The target is a type II toxin-antitoxin system RelE/ParE family toxin from Aeromonas.

Target sequence: MNSFSLGWEDAALDDRGAIYEFLVEFNLEAAERTDRLIEEAAESLMLQPHRHPACSDGNGRKMVLTKIPFILIYSVDTKMNCVRVMRVFHQAQKIPKLDH

Starting minibinder sequence: SNLTKEEKRELIEEIIRRLRAGDSSEEGKATTVDMMRKLSKSVIDPEHLETLAILAFGLAMSEEPSSELIQSLIDLLQKIAAE

Structure prediction before any mutation:
Amino acid sequence: MNSFSLGWEDAALDDRGAIYEFLVEFNLEAAERTDRLIEEAAESLMLQPHRHPACSDGNGRKMVLTKIPFILIYSVDTKMNCVRVMRVFHQAQKIPKLDH
Amino acid sequence: SNLTKEEKRELIEEIIRRLRAGDSSEEGKATTVDMMRKLSKSVIDPEHLETLAILAFGLAMSEEPSSELIQSLIDLLQKIAAE
């Protein structure tokens, strides 16, 4: 059995909260659907966490979501067998990292 | 003065294209604001609300947010949500 555990860093939970609180002002279903899709994308990492490209600065990996314009930044700890989502960004945000 | 359903859909899709492209020129922004004002005179289908709300979030979080575009989009979203 090679599935990984999934964790969320506080910053990633804060990101999810900010997205939800912004969207809920306009449409509850949009807020709920967006948060559900973020969680489902993160859950997909538990089986194949290395399938997404590493970030250019070597700190984590970047999963670009296809159904909504968000990006997960996550790390894989192979020693502890866990995936940890570090941040959730909209594609328009400047992601703080070094480019290649 | 009333837009047909097809004209509304085309206008919303053009607004979405412009917001995604991120044209920061004053002419481009003014054109997009004018398009949003045209929509505010019409009933807008709720299915576009999610897309526009997520775009508004992205604009608000962007590196150089345009307060005019963001405020215009927020005003439009609030009108749609009230209907």
């Amino acid at each position: 059995m090679n599935s990984f555990s999934l964790g969320w860093e506080d910053a990633a939970l804060d990101d999810r909260g900010a997205i939800y609180e912004f969207l809920v002002e306009f449409n509850l279903e949009a807020a709920e659907r967006t948060d559900r899709l973020i969680e489902e994308a993160a859950e997909s990492l538990m089986l194949q966490p290395h399938r997404h490209p590493a970030c250019s600065d070597g700190n984590g990996r970047k999963m670009v979501l296809t159904k909504i314009p968000f990006i997960l930044i996550y790390s894989v700890d192979t020693k502890m067998n866990c995936v940890r989502v570090m941040r959730v960004f909209h594609q328009a945000q400047k992601i703080p990292k070094l480019d290649h | 003065s009333n837009l047909t359903k097809e004209e509304k859909r085309e206008l919303i899709e053009e607004i979405i294209r412009r917001l995604r492209a991120g044209d920061s020129s004053e002419e481009g922004k003014a054109t997009t604001v004018d398009m949003m004002r045209k929509l505010s005179k019409s009933v807008i289908d709720p299915e576009h609300l999610e897309t526009l709300a997520i775009l508004a979030f992205g604009l608000a979080m962007s590196e150089e947010p345009s307060s005019e575009l963001i405020q215009s989009l927020i005003d439009l979203l609030q009108k749609i949500a009230a209907e």

All structures and effects on binding described here come from computer modelling, not from measurement.

What happens with phenylalanine in place of Ala53, in the binder's third helix?

Prediction: The design binds far worse than the starting sequence, which serves as the reference. Alanine rests against the target's Phe26, and the ring reaches further, to Asn27 and Ala30. Despite some new packing elsewhere, binder Leu49 and Glu50 lose theirs against target Asn27, Ala30 and Arg33, suggesting that the bulk displaces its neighbours.

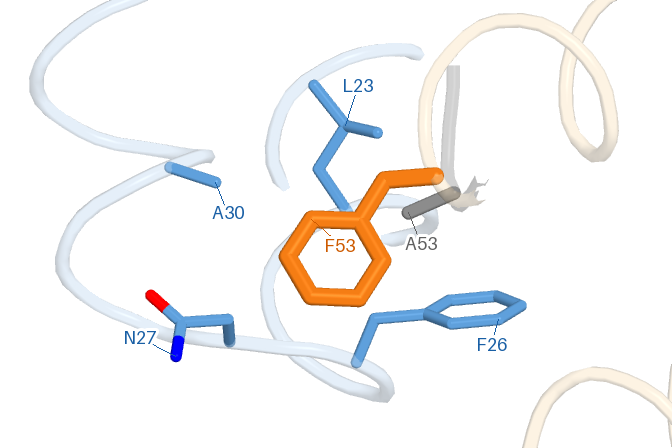
Phenylalanine (orange) in place of Ala53 (gray), with target Leu23, Phe26, Asn27 and Ala30 in blue. Here and below, any dashes link polar atoms that lie close in one sampled model; some don't hold up in repeat predictions, and the text doesn't count them.

How does the binder fare with histidine in place of Phe57, in the same helix?

Prediction: It binds worse. Phenylalanine sits among the target's Ile19, Phe22, Phe70 and His90. Histidine keeps all but His90, while binder Glu50 stops packing against target Arg33. A smaller, more polar ring probably suits this largely hydrophobic pocket less well.

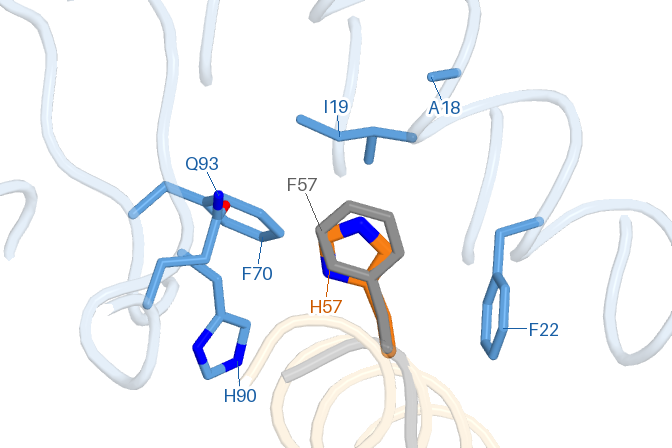
Histidine in place of Phe57, with target Ile19, Phe22, Phe70 and His90.

What about methionine in place of the binder's Phe57?

Prediction: This design binds far worse. The model cannot place it on the target with confidence, so there are no new contacts to compare. Methionine is hydrophobic, but its flexible chain may be a poor substitute for a flat ring among the target's aromatic residues.

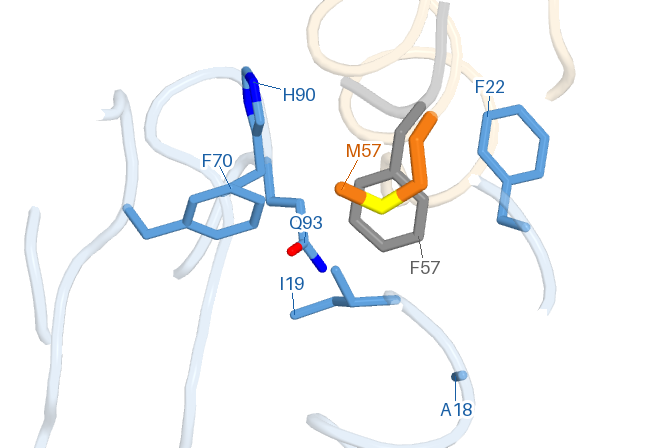
Methionine in place of Phe57, with target Ile19, Phe22, Phe70 and His90.

Does lysine in place of Asp45, in a binder loop, make a difference?

Prediction: Binding stays about the same. Neither side chain is in steady contact with the target, which probably explains why reversing the charge matters so little. The reference keeps aspartate.

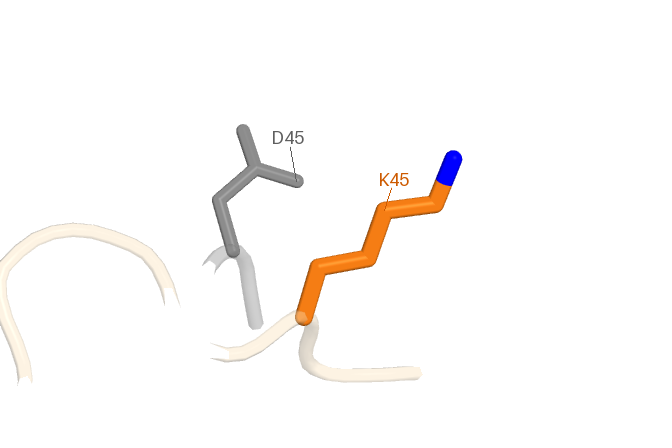
Lysine in place of Asp45, with no target residue close enough to be drawn.

What is the effect of asparagine in place of Ser62, in the loop after the binder's third helix?

Prediction: The design binds better and becomes the reference. Serine only grazes the target's Ala92, whereas asparagine forms a hydrogen bond to the backbone of target Lys94. Its longer reach may help it engage this target loop, even though binder Glu50 loses its packing against target Arg33.

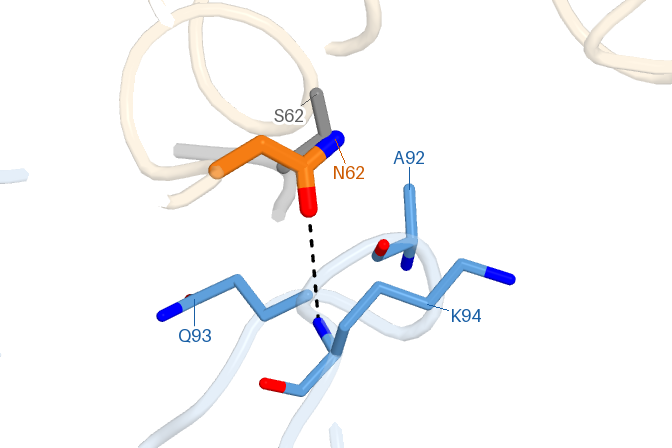
Asparagine in place of Ser62, with target Ala92, Gln93 and Lys94.

How does isoleucine in place of the binder's Phe57 compare?

Prediction: Far worse binding results, and the model finds no reliable arrangement of the complex. As with methionine, hydrophobic character alone seems insufficient. A short, branched side chain probably cannot span the pocket between the target's Ile19, Phe22, Phe70 and His90 as the ring does.

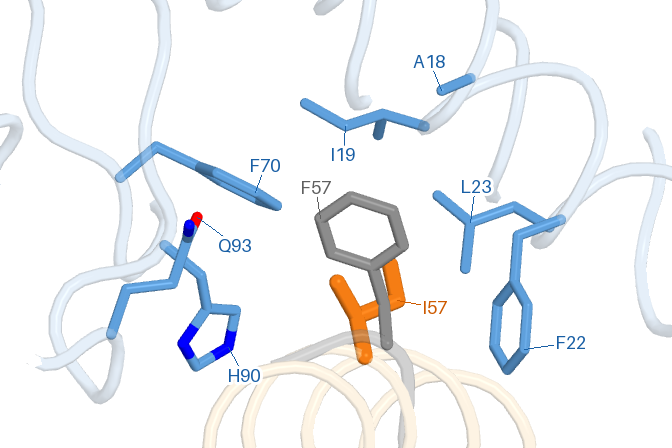
Isoleucine in place of Phe57, with target Ile19, Phe22, Phe70 and His90.

What follows from lysine in place of the binder's new Asn62?

Prediction: Binding is about level with the reference, so asparagine stays. The hydrogen bond to the target's Lys94 backbone disappears, and the new lysine just brushes target Ala92. However, binder Glu63 gains packing and a salt bridge with Lys94, and binder Glu50 again packs against target Arg33. These gains may offset the loss, so the hydrogen bond does not appear essential.

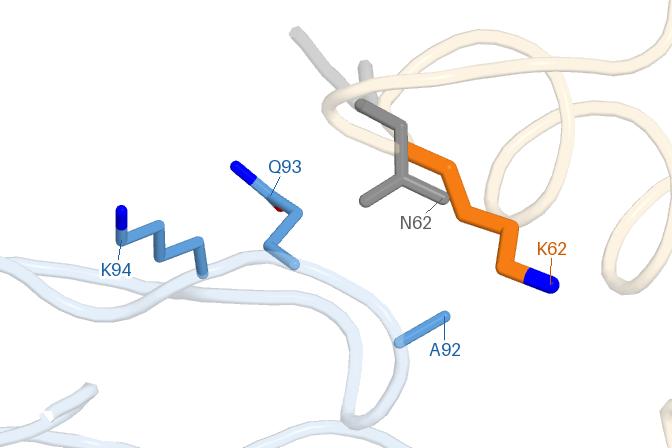
Lysine in place of Asn62, with target Ala92, Gln93 and Lys94.

What does tyrosine in place of Ile54, in the binder's third helix, do?

Prediction: The design binds far worse. Isoleucine packs against the target's Leu23, Pro69 and Phe70 and has a backbone hydrogen bond with His90. Tyrosine retains all of these, adds packing with target Thr34 and Ile68, and hydrogen-bonds to Thr34. Binder Leu49 loses target Asn27, but the contacts hardly explain so large a drop. The ring may be too bulky for the site.

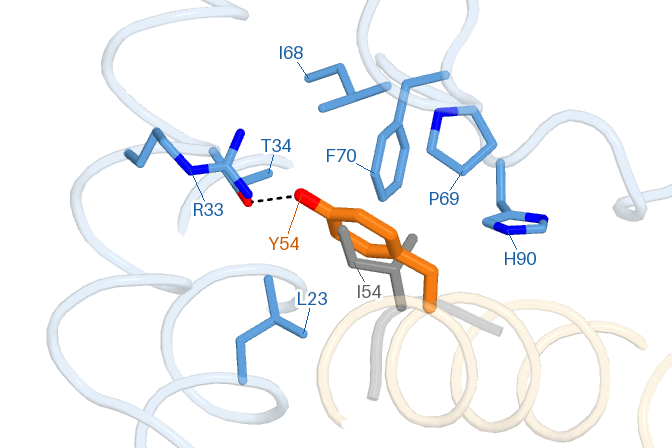
Tyrosine in place of Ile54, with target Leu23, Thr34, Ile68, Pro69, Phe70 and His90.

And valine in place of Glu50, one turn earlier in that binder helix?

Prediction: This mutation makes the design bind far worse. Glutamate lies against the target's Ala30 and forms a salt bridge with Arg33. Valine keeps Ala30 and touches target Asn27, which binder Leu49 loses, but it has no charge to pair with the arginine. The missing salt bridge is a likely cause, and valine's weak preference for helices may contribute.

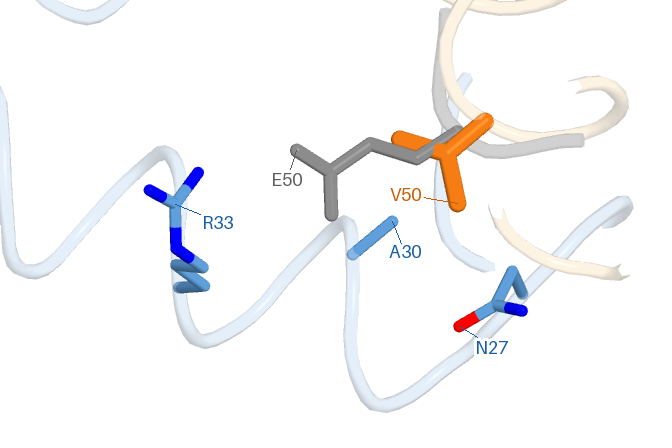
Valine in place of Glu50, with target Asn27, Ala30 and Arg33.

What changes with arginine in place of Ala60, late in the binder's third helix?

Prediction: Binding is better, and this design, which also carries Asn62, becomes the reference. Alanine scarcely reaches the target's Phe22, while arginine packs against it, as a long chain with a flat charged tip can do with an aromatic ring. The binder's second helix also engages more, with Val33, Met36 and Arg37 meeting target Phe22, Phe26 and Glu25, respectively. Meanwhile, binder Ile54 leaves target Leu23, and binder Leu77 and Ala81 leave Phe26. The benefit may come from this wider shift as well as from the arginine's own contact.

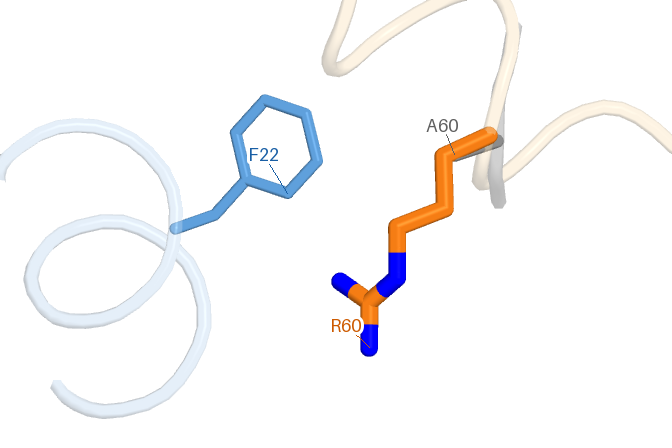
Arginine in place of Ala60, with target Phe22.

How does the binder respond to tyrosine in place of Phe57?

Prediction: It binds about as well as the reference, which keeps phenylalanine. Tyrosine makes the same contacts with the target's Ile19, Phe22, Phe70 and His90. Taken with histidine, methionine and isoleucine, this suggests that the pocket favors a six-membered aromatic ring and tolerates an added hydroxyl.

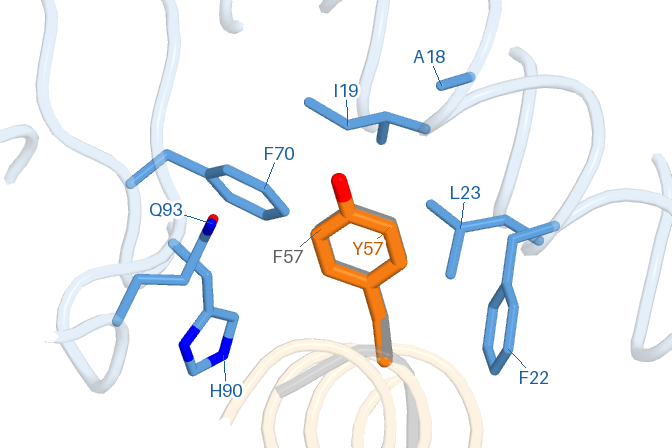
Tyrosine in place of Phe57, with target Ile19, Phe22, Phe70 and His90.

What if the binder has glycine in place of Ala53?

Prediction: It binds far worse. Without the methyl group, this position stops packing against the target's Phe26 and only skims Phe22 and Leu23. The second-helix contacts that came with Arg60 vanish, and those it displaced return. Glycine may both leave a gap and loosen the helix. Since phenylalanine also fares badly, the site seems to need a small side chain.

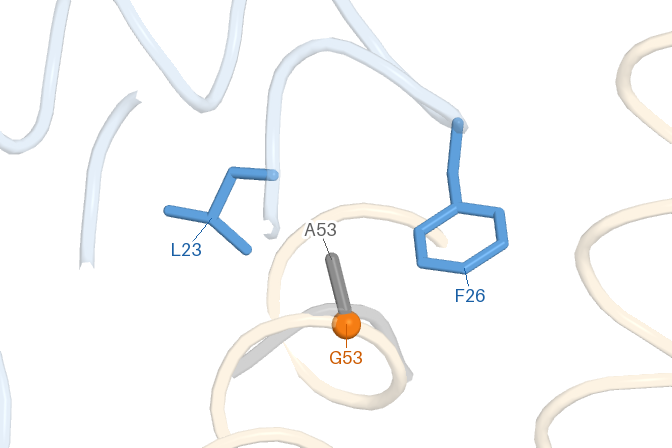
Glycine in place of Ala53, with target Leu23 and Phe26.

Does isoleucine in place of Arg37, in the binder's second helix, alter the picture?

Prediction: There is little change in binding, and arginine is retained. Both residues pack against the target's Glu25 and Phe26, but only arginine forms a salt bridge with Glu25. Packing therefore seems to matter more here than the charge pair.

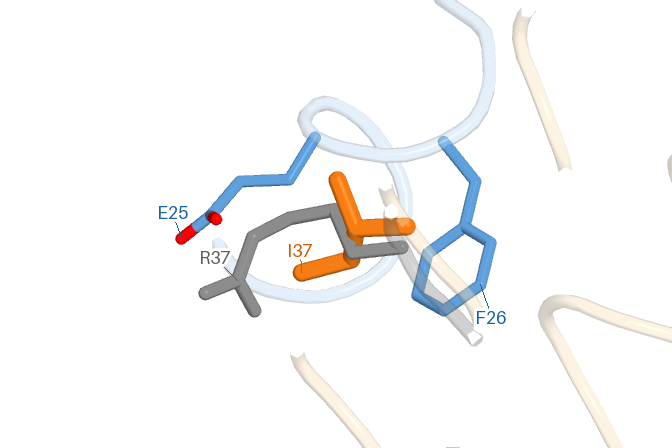
Isoleucine in place of Arg37, with target Glu25 and Phe26.

What comes of lysine in place of Leu49, early in the binder's third helix?

Prediction: The design binds worse. Leucine packs against the target's Asn27, which lysine hardly touches, and a new contact between binder Val33 and target Phe26 does not make up the difference. A compact nonpolar side chain probably settles here more readily than a flexible, charged one.

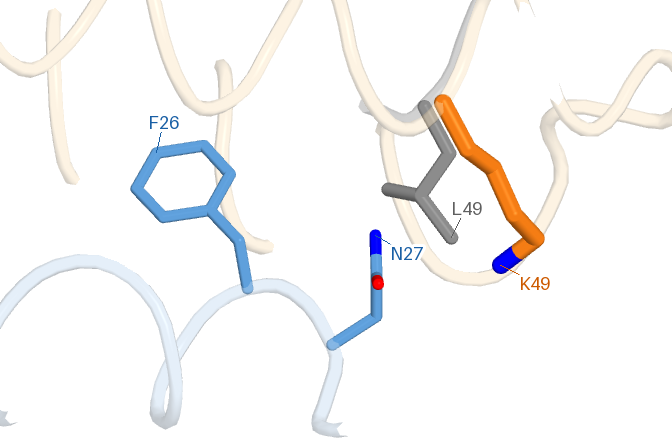
Lysine in place of Leu49, with target Phe26 and Asn27.

How does glutamate in place of Ala56, midway along that binder helix, work out?

Prediction: Binding is far worse, with no dependable placement of the binder on the target. In the reference, alanine nestles against the target's Phe22 and Phe26. Glutamate would probably crowd those rings and bury a negative charge, though this design cannot separate the effects of size and charge.

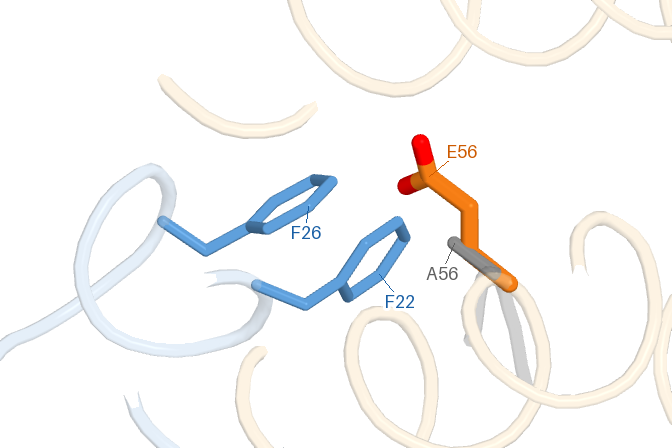
Glutamate in place of Ala56, with target Phe22 and Phe26.

What about alanine in place of Ser40, in the binder's second helix?

Prediction: The two designs bind about equally, so serine stays. Both small side chains pack against the target's Phe26, suggesting that the hydroxyl contributes little.

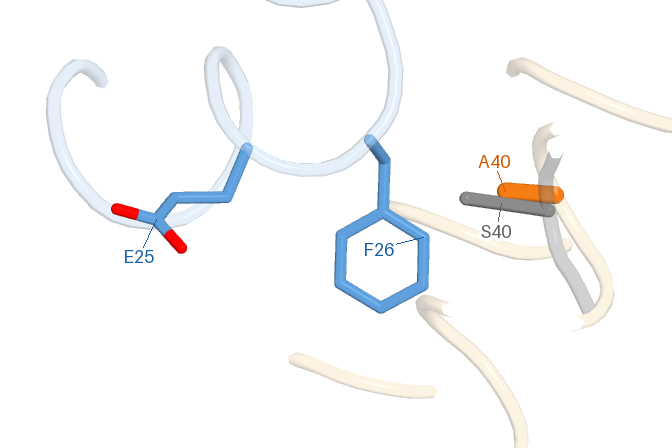
Alanine in place of Ser40, with target Glu25 and Phe26.

What does lysine in place of Ser67, in the binder's fourth helix, bring?

Prediction: Binding is essentially unchanged, and the mutation is not kept. Neither residue makes lasting contact with the target, so the added length and charge probably have nothing to act on.

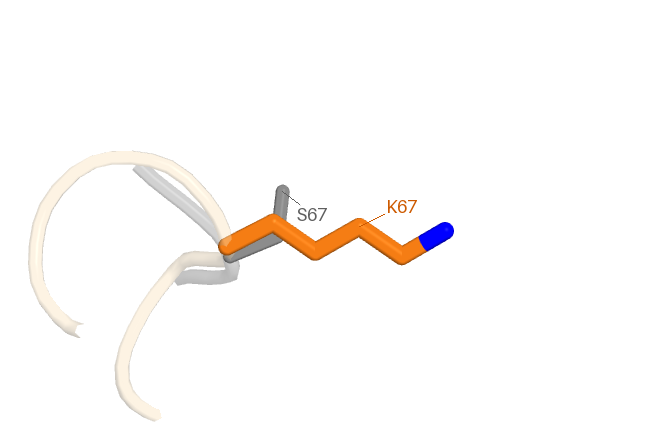
Lysine in place of Ser67, with no target residue close enough to be drawn.

How does tyrosine in place of Ile54 behave now that the binder carries Arg60?

Prediction: Again, the design binds far worse. Isoleucine now packs only against the target's Pro69, while keeping its backbone hydrogen bond with His90. Tyrosine preserves both, adds target Leu23, Thr34, Ile68 and Phe70, and hydrogen-bonds to Thr34. Binder Asn62 gains a bond to the target's Lys94 backbone, and binder Leu77 and Gln78 meet target Phe26, but the second-helix contacts that came with Arg60 are lost. In both settings, the larger ring may disturb how the binder sits despite touching more of the target.

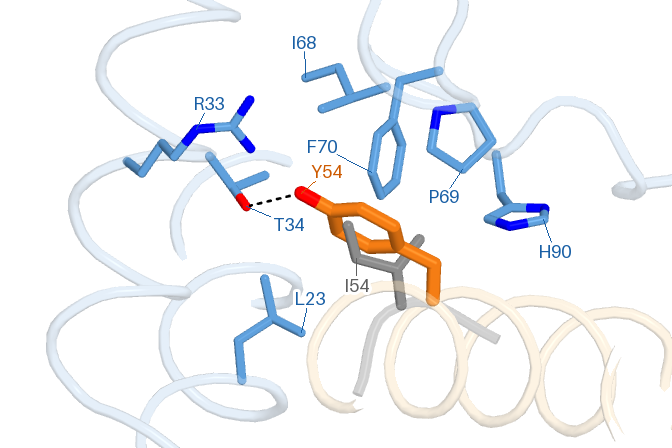
Tyrosine in place of Ile54, with target Leu23, Thr34, Ile68, Pro69, Phe70 and His90.

What happens with arginine in place of Gly58, in the binder's third helix?

Prediction: The design binds far worse than the reference. Glycine is only just in reach of the target's His90, and arginine packs against it. However, binder Ile54 loses its backbone hydrogen bond with His90, binder Met61 loses target Gln93, and binder Asn62 loses its hydrogen bond to the backbone of target Ala92, its partner in the current reference. The long side chain probably pushes this stretch of the target away.

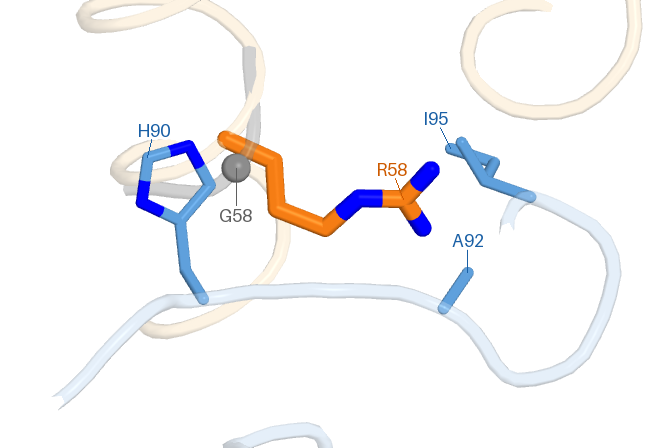
Arginine in place of Gly58, with target His90, Ala92 and Ile95.

The best design overall has asparagine in place of Ser62 and arginine in place of Ala60, and it is predicted to bind far better than the starting minibinder, with a confidently modelled interface.

Final sequence: SNLTKEEKRELIEEIIRRLRAGDSSEEGKATTVDMMRKLSKSVIDPEHLETLAILAFGLRMNEEPSSELIQSLIDLLQKIAAE

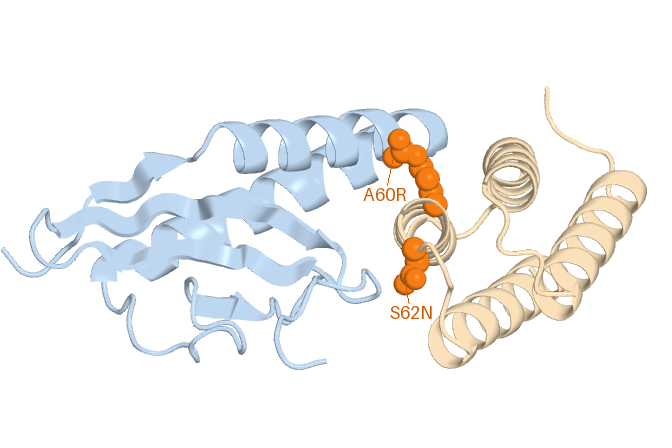
The final complex, with the target in pale blue, the binder in pale orange and the side chains that differ from the start as orange spheres.

For this target, the predictions favor an interface carried mainly by the binder's third helix. Position 57 needs phenylalanine or tyrosine to sit among the target's Ile19, Phe22, Phe70 and His90. Alanine suits binder positions 53 and 56, close against target Phe26 and Phe22, while glycine at 58 appears to leave room for target His90. Isoleucine is preferred at binder position 54, leucine at 49 beside target Asn27, and glutamate at 50 to pair with target Arg33.

Around this core, the predictions favor arginine at binder position 60 against target Phe22, and asparagine at 62 by the target's Ala92 to Lys94 loop, where lysine does about as well. The binder's second helix adds packing around target Phe22, Glu25 and Phe26, and tolerates isoleucine at 37 or alanine at 40. Lysine at binder positions 45 or 67, which lack steady target contact, offers no modelled gain.

The binder mutations to avoid, by these predictions, are bulky side chains at 53, 54 and 58, glycine at 53, glutamate at 56, lysine at 49, loss of the acid at 50, and histidine or a nonaromatic residue at 57. Extra contacts are not enough in themselves, and a larger side chain seems to help only where there is room for it.